# Mutating a minibinder against a bacterial glutaredoxin

The binder covers a mostly helical patch on a glutaredoxin from Pseudomonadota. A proline, a phenylalanine and neighbouring leucines make this surface largely hydrophobic. An adjoining loop supplies a cysteine and an arginine, and other charged and polar side chains lie close by.

Target sequence: MQFEVYSSGRCPFCLLARRLLNQRGYPFAEYAVDREPGLRAEMEQRAAGRSSVPQIFLGDTHIGGFDELQAMDSNGQLARLASEAGLEAPTDNASG

Starting design, an 83-residue minibinder: SRELREMMRDFIVKLGRQVGLDVAESDADEVIYKAVNRGVPVARAIREIVEPRYGGKLVEKLTEPRGLEALNEIAEEIKAAEQ

Folding the sequences together gives this model.
Amino acid sequence: MQFEVYSSGRCPFCLLARRLLNQRGYPFAEYAVDREPGLRAEMEQRAAGRSSVPQIFLGDTHIGGFDELQAMDSNGQLARLASEAGLEAPTDNASG
Amino acid sequence: SRELREMMRDFIVKLGRQVGLDVAESDADEVIYKAVNRGVPVARAIREIVEPRYGGKLVEKLTEPRGLEALNEIAEEIKAAEQ
Repeated sequence: MQFEVYSSGRCPFCLLARRLLNQRGYPFAEYAVDREPGLRAEMEQRAAGRSSVPQIFLGDTHIGGFDELQAMDSNGQLARLASEAGLEAPTDNASG
Repeated sequence: SRELREMMRDFIVKLGRQVGLDVAESDADEVIYKAVNRGVPVARAIREIVEPRYGGKLVEKLTEPRGLEALNEIAEEIKAAEQ
């Protein structure tokens, strides 16, 4: 199970989302909706019609955009969700 | 990185438009230069360049916590990429 980030170029909050996941040591796949036909429609379908980037998923769980990701991180829910999915932070993730 | 500098510039210009101001790209580039090349904290670079040219409303917009966090992060990415 892996985080997935739908993103586009020139997207400041996509950068923040990527930075947050990297700081916590969570690997992720990135899908550039502005480079591949059909990815924006796929994102919108998975995100219950939301069209903004970023959209973040963990497996089939829709986390939301950057604000939702940041809130889950701040309240410990992100770590709990990642642990339940079998993800663990690397031993040297303290640089965040 | 030219792409990250363009991202930061475009974001500053976009935020200006949200408060009804057409920020010149050269003014946004000066903010980026101070923040990235001169190491001035982004919020201070904004106040020094933007306030005399555009007034306090744009400074308030550009220094809102959510937007400022994004600007700080882009600036740090530029520094890392250009070392």

The binder meets the patch with helices 1 and 5. On helix 1, E6 and D10 form salt bridges with target R10, while M7 and F11 cover the target stretch from R10 to F13. On helix 5, R66 pairs with target D67, E69 hydrogen-bonds to target Q70, and E73 pairs with target R19. Binder A70, I74 and E77 add packing across target P12, L15 and L16.

Every structure here is predicted, and every outcome is inferred from those predictions, with nothing measured. Each variant is made from, and compared with, the best design so far, called the current lead.

## 1. M7H

M7H, on binder helix 1, scores far below the starting design. The methionine lies against target R10, C11 and P12, where the loop runs into a helix. The histidine variant yields no reliable pose, so its contacts are unknown. A flexible, nonpolar chain can mould itself to such a surface, and a rigid, polar ring is plausibly a poor substitute.

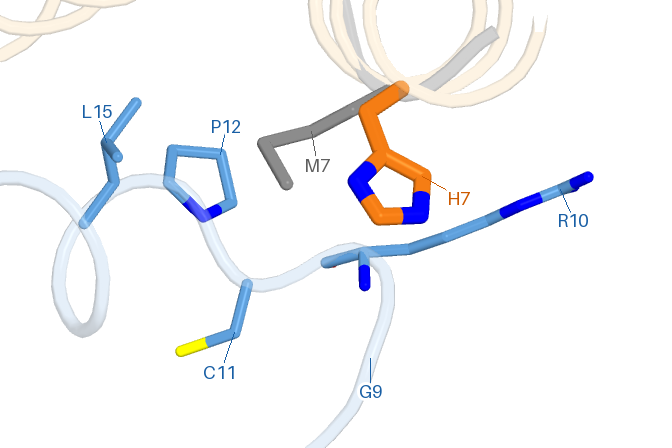
Binder M7H laid onto the earlier design's pose, with the old side chain gray, the new one orange, and target G9, R10, C11, P12 and L15 blue. Dashes in these pictures mark polar contacts in a single prediction; the text goes by what most predictions agree on, which may be fewer bonds.

## 2. R66W

With R66W on helix 5, the variant scores below the current lead, still the starting design. Binder R66 rests on target F13 and forms a salt bridge with target D67. Tryptophan offers a broad hydrophobic face but no positive charge. The missing charge is a likely cost, although the modelled complex is too uncertain to show where the ring goes.

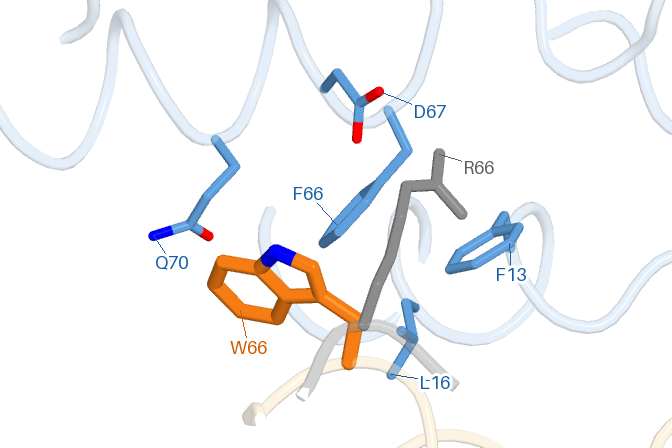
Binder R66W beside target F13, L16, F66, D67 and Q70.

## 3. R66K/I74V

The helix 5 pair R66K/I74V scores below the current lead. Both mutations are conservative. Lysine keeps the charge that binder R66 presents to target D67 but lacks arginine's flat guanidinium group. Valine is one carbon smaller than binder I74, which touches target P12 and L15. No dependable pose emerges, and either mutation, or both, could be responsible.

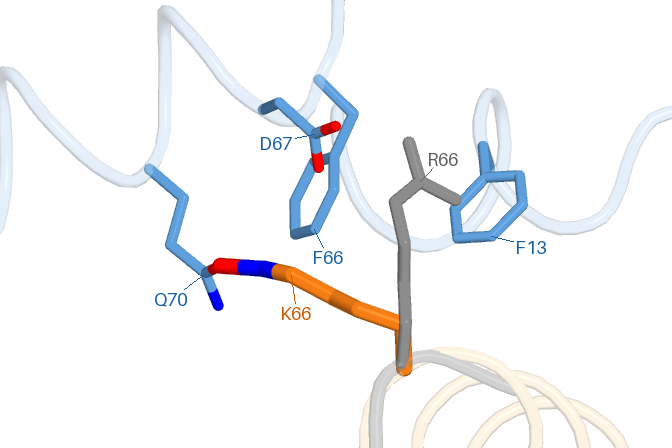
Binder R66K with target F13, F66, D67 and Q70.

## 4. E6L/E69L

E6L/E69L, which places leucines on helices 1 and 5, scores far above the current lead. Binder position 6 gives up its salt bridge with target R10 but still packs against that residue, and binder E3 gains a salt bridge to it. At binder position 69, the hydrogen bond to target Q70 disappears, while the leucine keeps the contact with target L16 and also reaches target F66.

A reasonable reading is that the binder covers more hydrophobic surface while target R10 keeps acidic partners. Neither mutation is tested alone, so the credit belongs to the pair. Both are carried forward in the new lead.

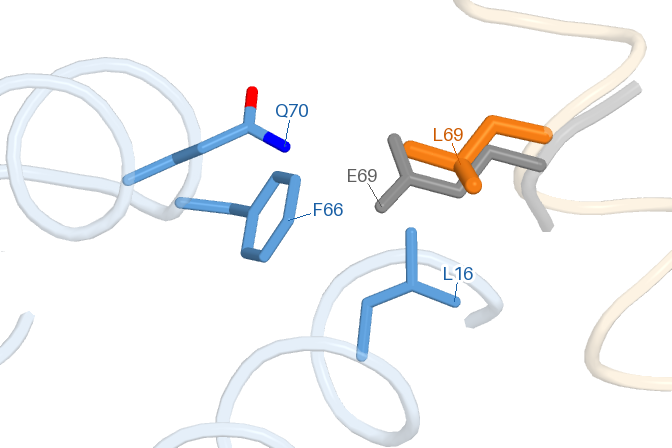
Binder E69L near target L16, F66 and Q70.

## 5. R66P

Introducing R66P drops the score far below that of the current lead. In the lead, binder R66 packs against target F13 and D67 and pairs with the latter's charge. Proline retains only the F13 contact. Elsewhere, binder E3 loses its salt bridge to target R10, and binder A70 loses the contact it makes with target F13 in the lead. Proline cannot donate a backbone hydrogen bond and restricts the chain, so a shift in helix 5 may compound the loss of charge.

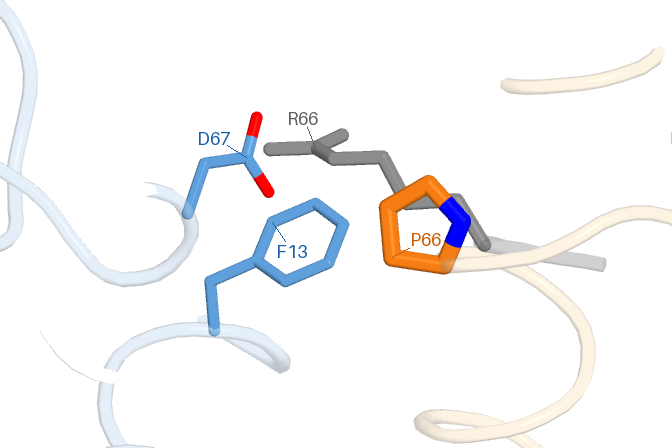
Binder R66P next to target F13 and D67.

## 6. R66W

R66W, now on the E6L/E69L background, scores far below the current lead. As before, the arginine that pairs with target D67 is removed, and the binder cannot be placed with confidence. The added leucines apparently do not make a bulky, uncharged residue acceptable here.

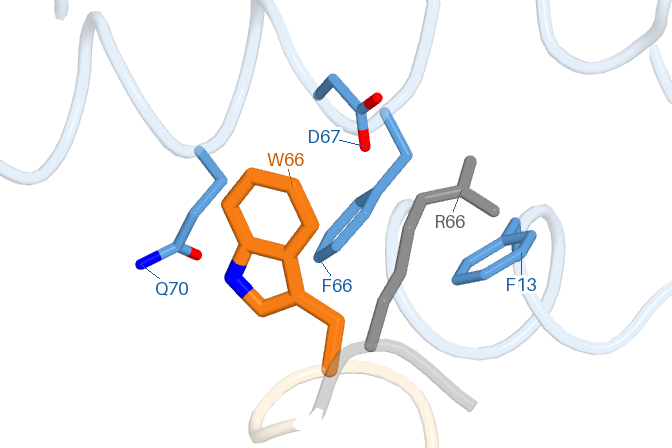
Binder R66W shown with target F13, F66, D67 and Q70.

## 7. E73A

E73A, on helix 5, lifts the score far above the current lead's. The glutamate touches target L16 and forms a salt bridge with target R19, whereas the alanine packs against both. The contacts alone do not explain so large a gain. Alanine favors helices, and its small methyl group may fit here without the cost of partly burying a charge. In this variant, target R19 also has an acidic partner in binder E77.

A salt bridge in a model is therefore not always worth keeping. E73A joins E6L/E69L in the current lead.

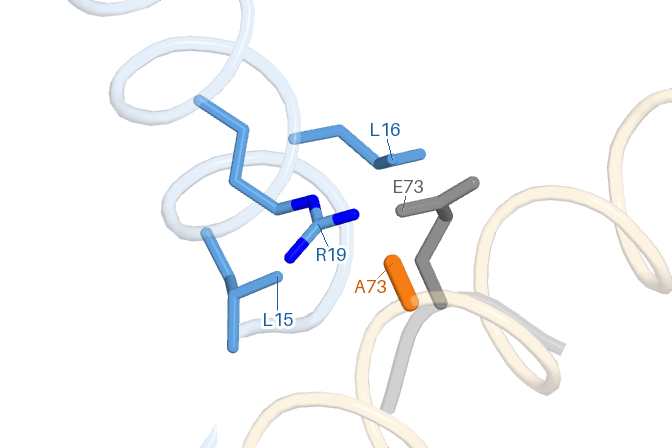
Binder E73A facing target L15, L16 and R19.

## 8. M7F/A73W

The double mutation M7F/A73W scores far below the current lead. In the lead, binder M7 fits against target R10, C11, P12 and L15, and binder A73 sits against target L16 and R19. With aromatic rings at both positions, the prediction settles on no trustworthy arrangement. Crowding is a plausible cause, but it cannot be assigned to one site.

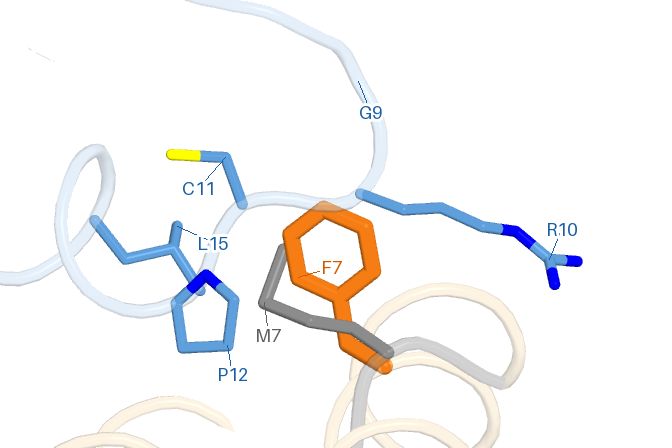
Binder M7F among target G9, R10, C11, P12 and L15.

## 9. A70L

A variant carrying A70L on helix 5 scores far below the current lead. The alanine touches target F13 and L16, and leucine keeps these while adding target P12. On helix 1, however, binder F11 loses target F13 and binder E3 loses its salt bridge with target R10. The larger side chain may act as a wedge that displaces the other helix, which is why a mutation needs judging across the whole interface.

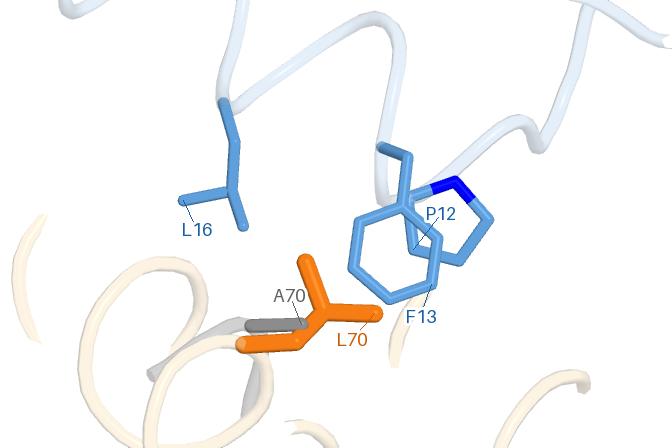
Binder A70L with target P12, F13 and L16.

## 10. I74L

I74L scores far below the current lead. Both isomers pack against target P12 from binder helix 5. The visible differences lie on helix 1, where binder D10 gains packing against target R10 and binder E3 loses its salt bridge to that residue. Moving the side chain's branch point may alter how the binder seats, though these modest changes do not clearly account for the size of the drop.

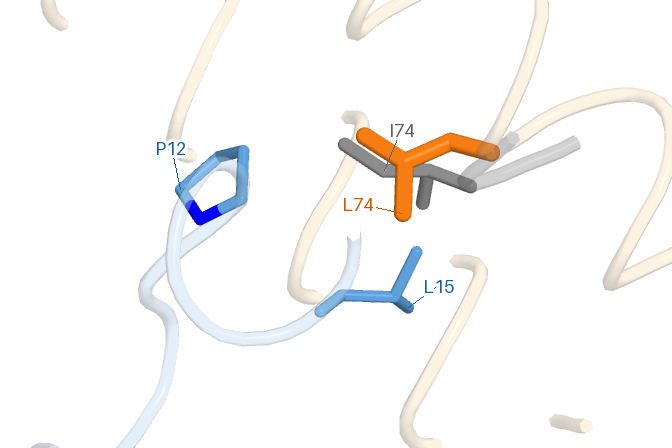
Binder I74L beside target P12 and L15.

## 11. L4F/A70V

Combining mutations on helices 1 and 5 in L4F/A70V gives a score below the current lead's. Binder L4 only grazes target L15, and phenylalanine makes a fuller contact. Valine at binder position 70 keeps target F13 but trades target L16 for P12, while binder I74 loses its own contact with P12. The valine may be displacing its neighbour, although its effect cannot be separated from that of L4F.

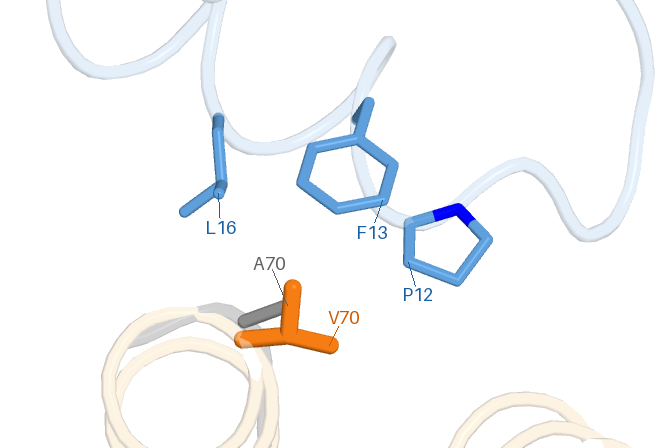
Binder A70V near target P12, F13 and L16.

## 12. A70Y

With A70Y, the score falls far below that of the current lead. Tyrosine puts a large ring and a hydroxyl group where the binder's methyl group meets target F13 and L16. The variant has no credible pose to inspect, but the result agrees with A70L in suggesting that space is tight.

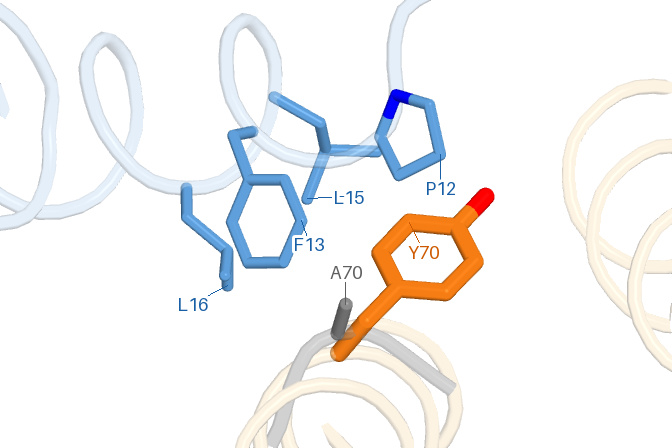
Binder A70Y shown with target P12, F13, L15 and L16.

## 13. A70W

A70W also scores far below the current lead. The binder's placement is again uncertain, so no new contacts can be assigned. Target F13 and L16 would be chemically suitable partners for tryptophan, which points to size as the likely problem. Aliphatic and aromatic replacements alike fare worse than alanine here.

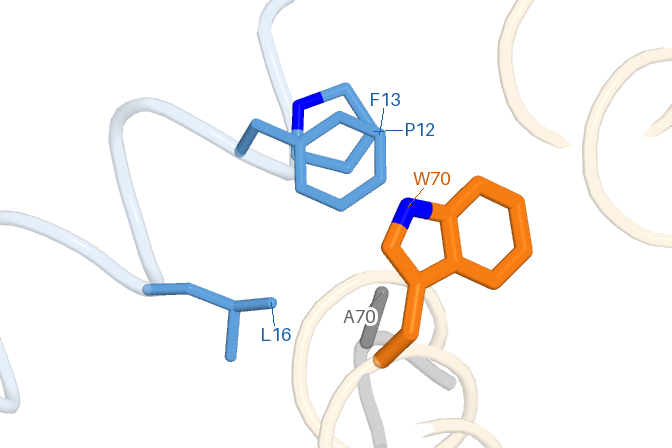
Binder A70W next to target P12, F13 and L16.

## 14. R66L/I74W

The R66L/I74W variant scores far below the current lead. Leucine removes the charge that binder R66 offers to target D67, and tryptophan adds considerable bulk where binder I74 meets target P12. No reliable complex is predicted. Each position is sensitive to other mutations made alone, so both could contribute.

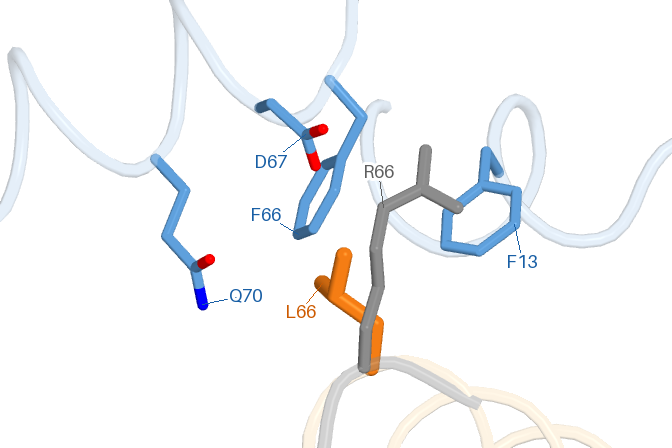
Binder R66L laid onto the earlier design's pose, with target F13, F66, D67 and Q70.

## 15. M7H/E76F

For M7H/E76F, the score is far below the current lead's. Histidine replaces the binder methionine that spans target R10, C11, P12 and L15, while phenylalanine replaces a helix 5 glutamate that only brushes target R19. The resulting pose is too doubtful to interpret. M7H alone is very costly in the starting design and may be enough to explain this result, which says little about E76F.

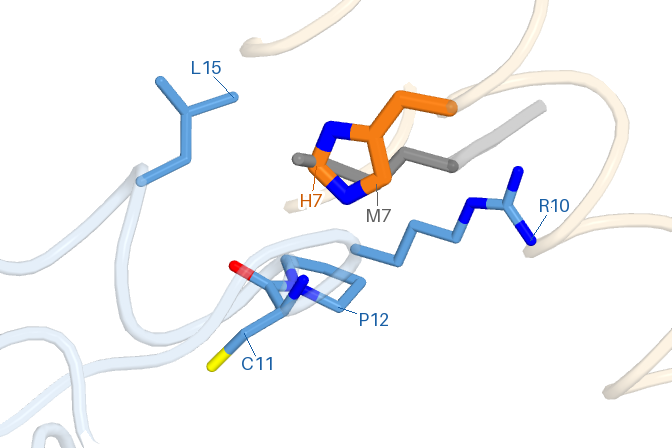
Binder M7H beside target R10, C11, P12 and L15.

## 16. F11L

On helix 1, F11L scores below the current lead. The binder's phenylalanine contacts target P12 and F13, but leucine reaches only P12. Aromatic rings pack well against proline and against one another, so the ring's reach and shape probably matter beyond its hydrophobicity.

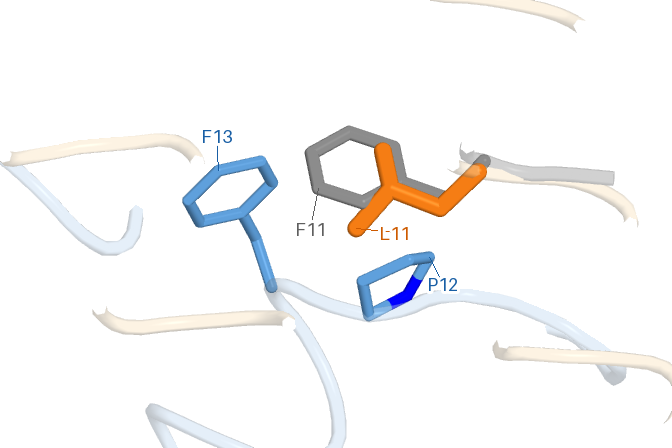
Binder F11L with target P12 and F13.

## 17. R66A

R66A leaves the variant scoring below the current lead. Alanine still touches target F13 but loses both the packing and the salt bridge with target D67. Because alanine suits a helix and adds no bulk, this is the cleanest evidence that the arginine's interaction with D67 is useful. The steeper falls with proline and tryptophan may reflect added backbone strain or crowding, though those comparisons use an earlier lead.

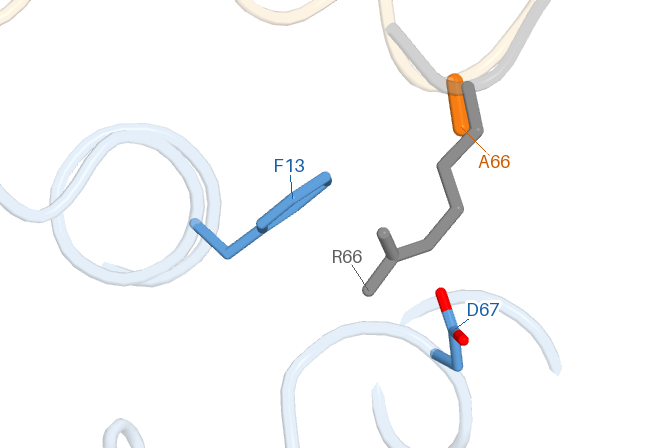
Binder R66A near target F13 and D67.

## 18. G56S

G56S scores about level with the current lead. The position lies on binder helix 4, and neither glycine nor serine makes a persistent contact with the target, which fits the neutral result. The mutation is not carried forward.

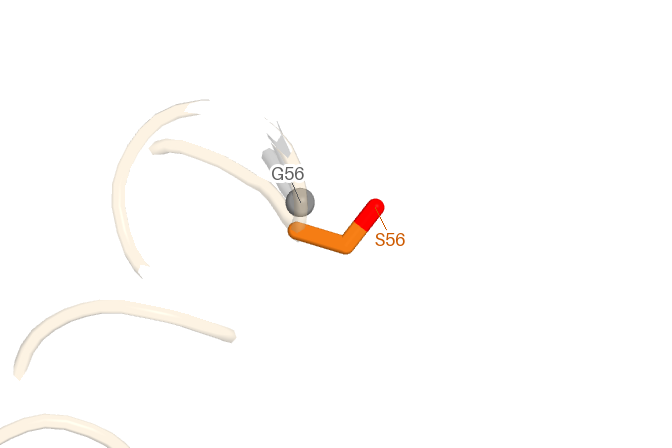
Binder G56S, with no target residue close enough to be drawn.

## The final design and what the target favors

The best design is E6L/E69L/E73A, from variant 7. It scores far above the starting design, and its interface is predicted with confidence.

Final sequence: SRELRLMMRDFIVKLGRQVGLDVAESDADEVIYKAVNRGVPVARAIREIVEPRYGGKLVEKLTEPRGLLALNAIAEEIKAAEQ

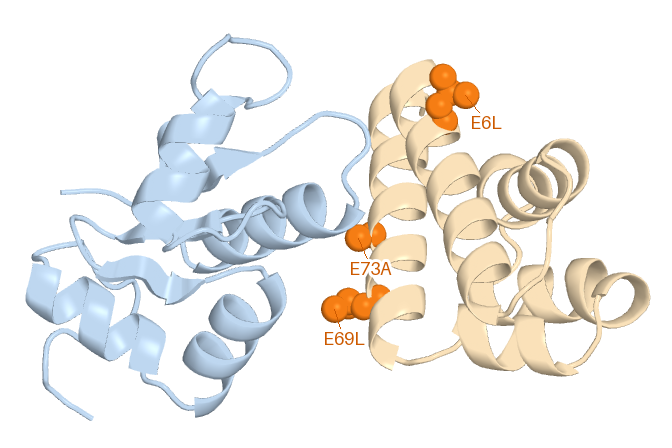
The whole final complex, with the target pale blue, the binder pale orange, and the side chains changed by E6L/E69L/E73A as orange spheres.

The predictions favor a closely fitted hydrophobic face over target P12, F13, L15 and L16. On the binder, that means a flexible methionine at 7, an aromatic phenylalanine at 11, isoleucine at 74, and small alanines at 70 and 73. Leucines at binder positions 6 and 69 are favored as a pair, the first against target R10 and the second against target L16 and F66.

Around this face, the models favor selected charges. Binder R66, paired with target D67, has the strongest support, since every variant that replaces it scores lower. Binder E3 and D10 pair with target R10, and binder E77 with target R19, although no variant tests these acids directly.

The predictions argue against enlarging binder position 70, placing histidine at 7, removing the ring at 11 or giving up the arginine at 66. Even leucine for isoleucine at 74 is strongly disfavored, as is keeping glutamate at 73 for its salt bridge. On this surface, predicted binding appears to depend on side chains that fit their own site while leaving the rest of the interface in place.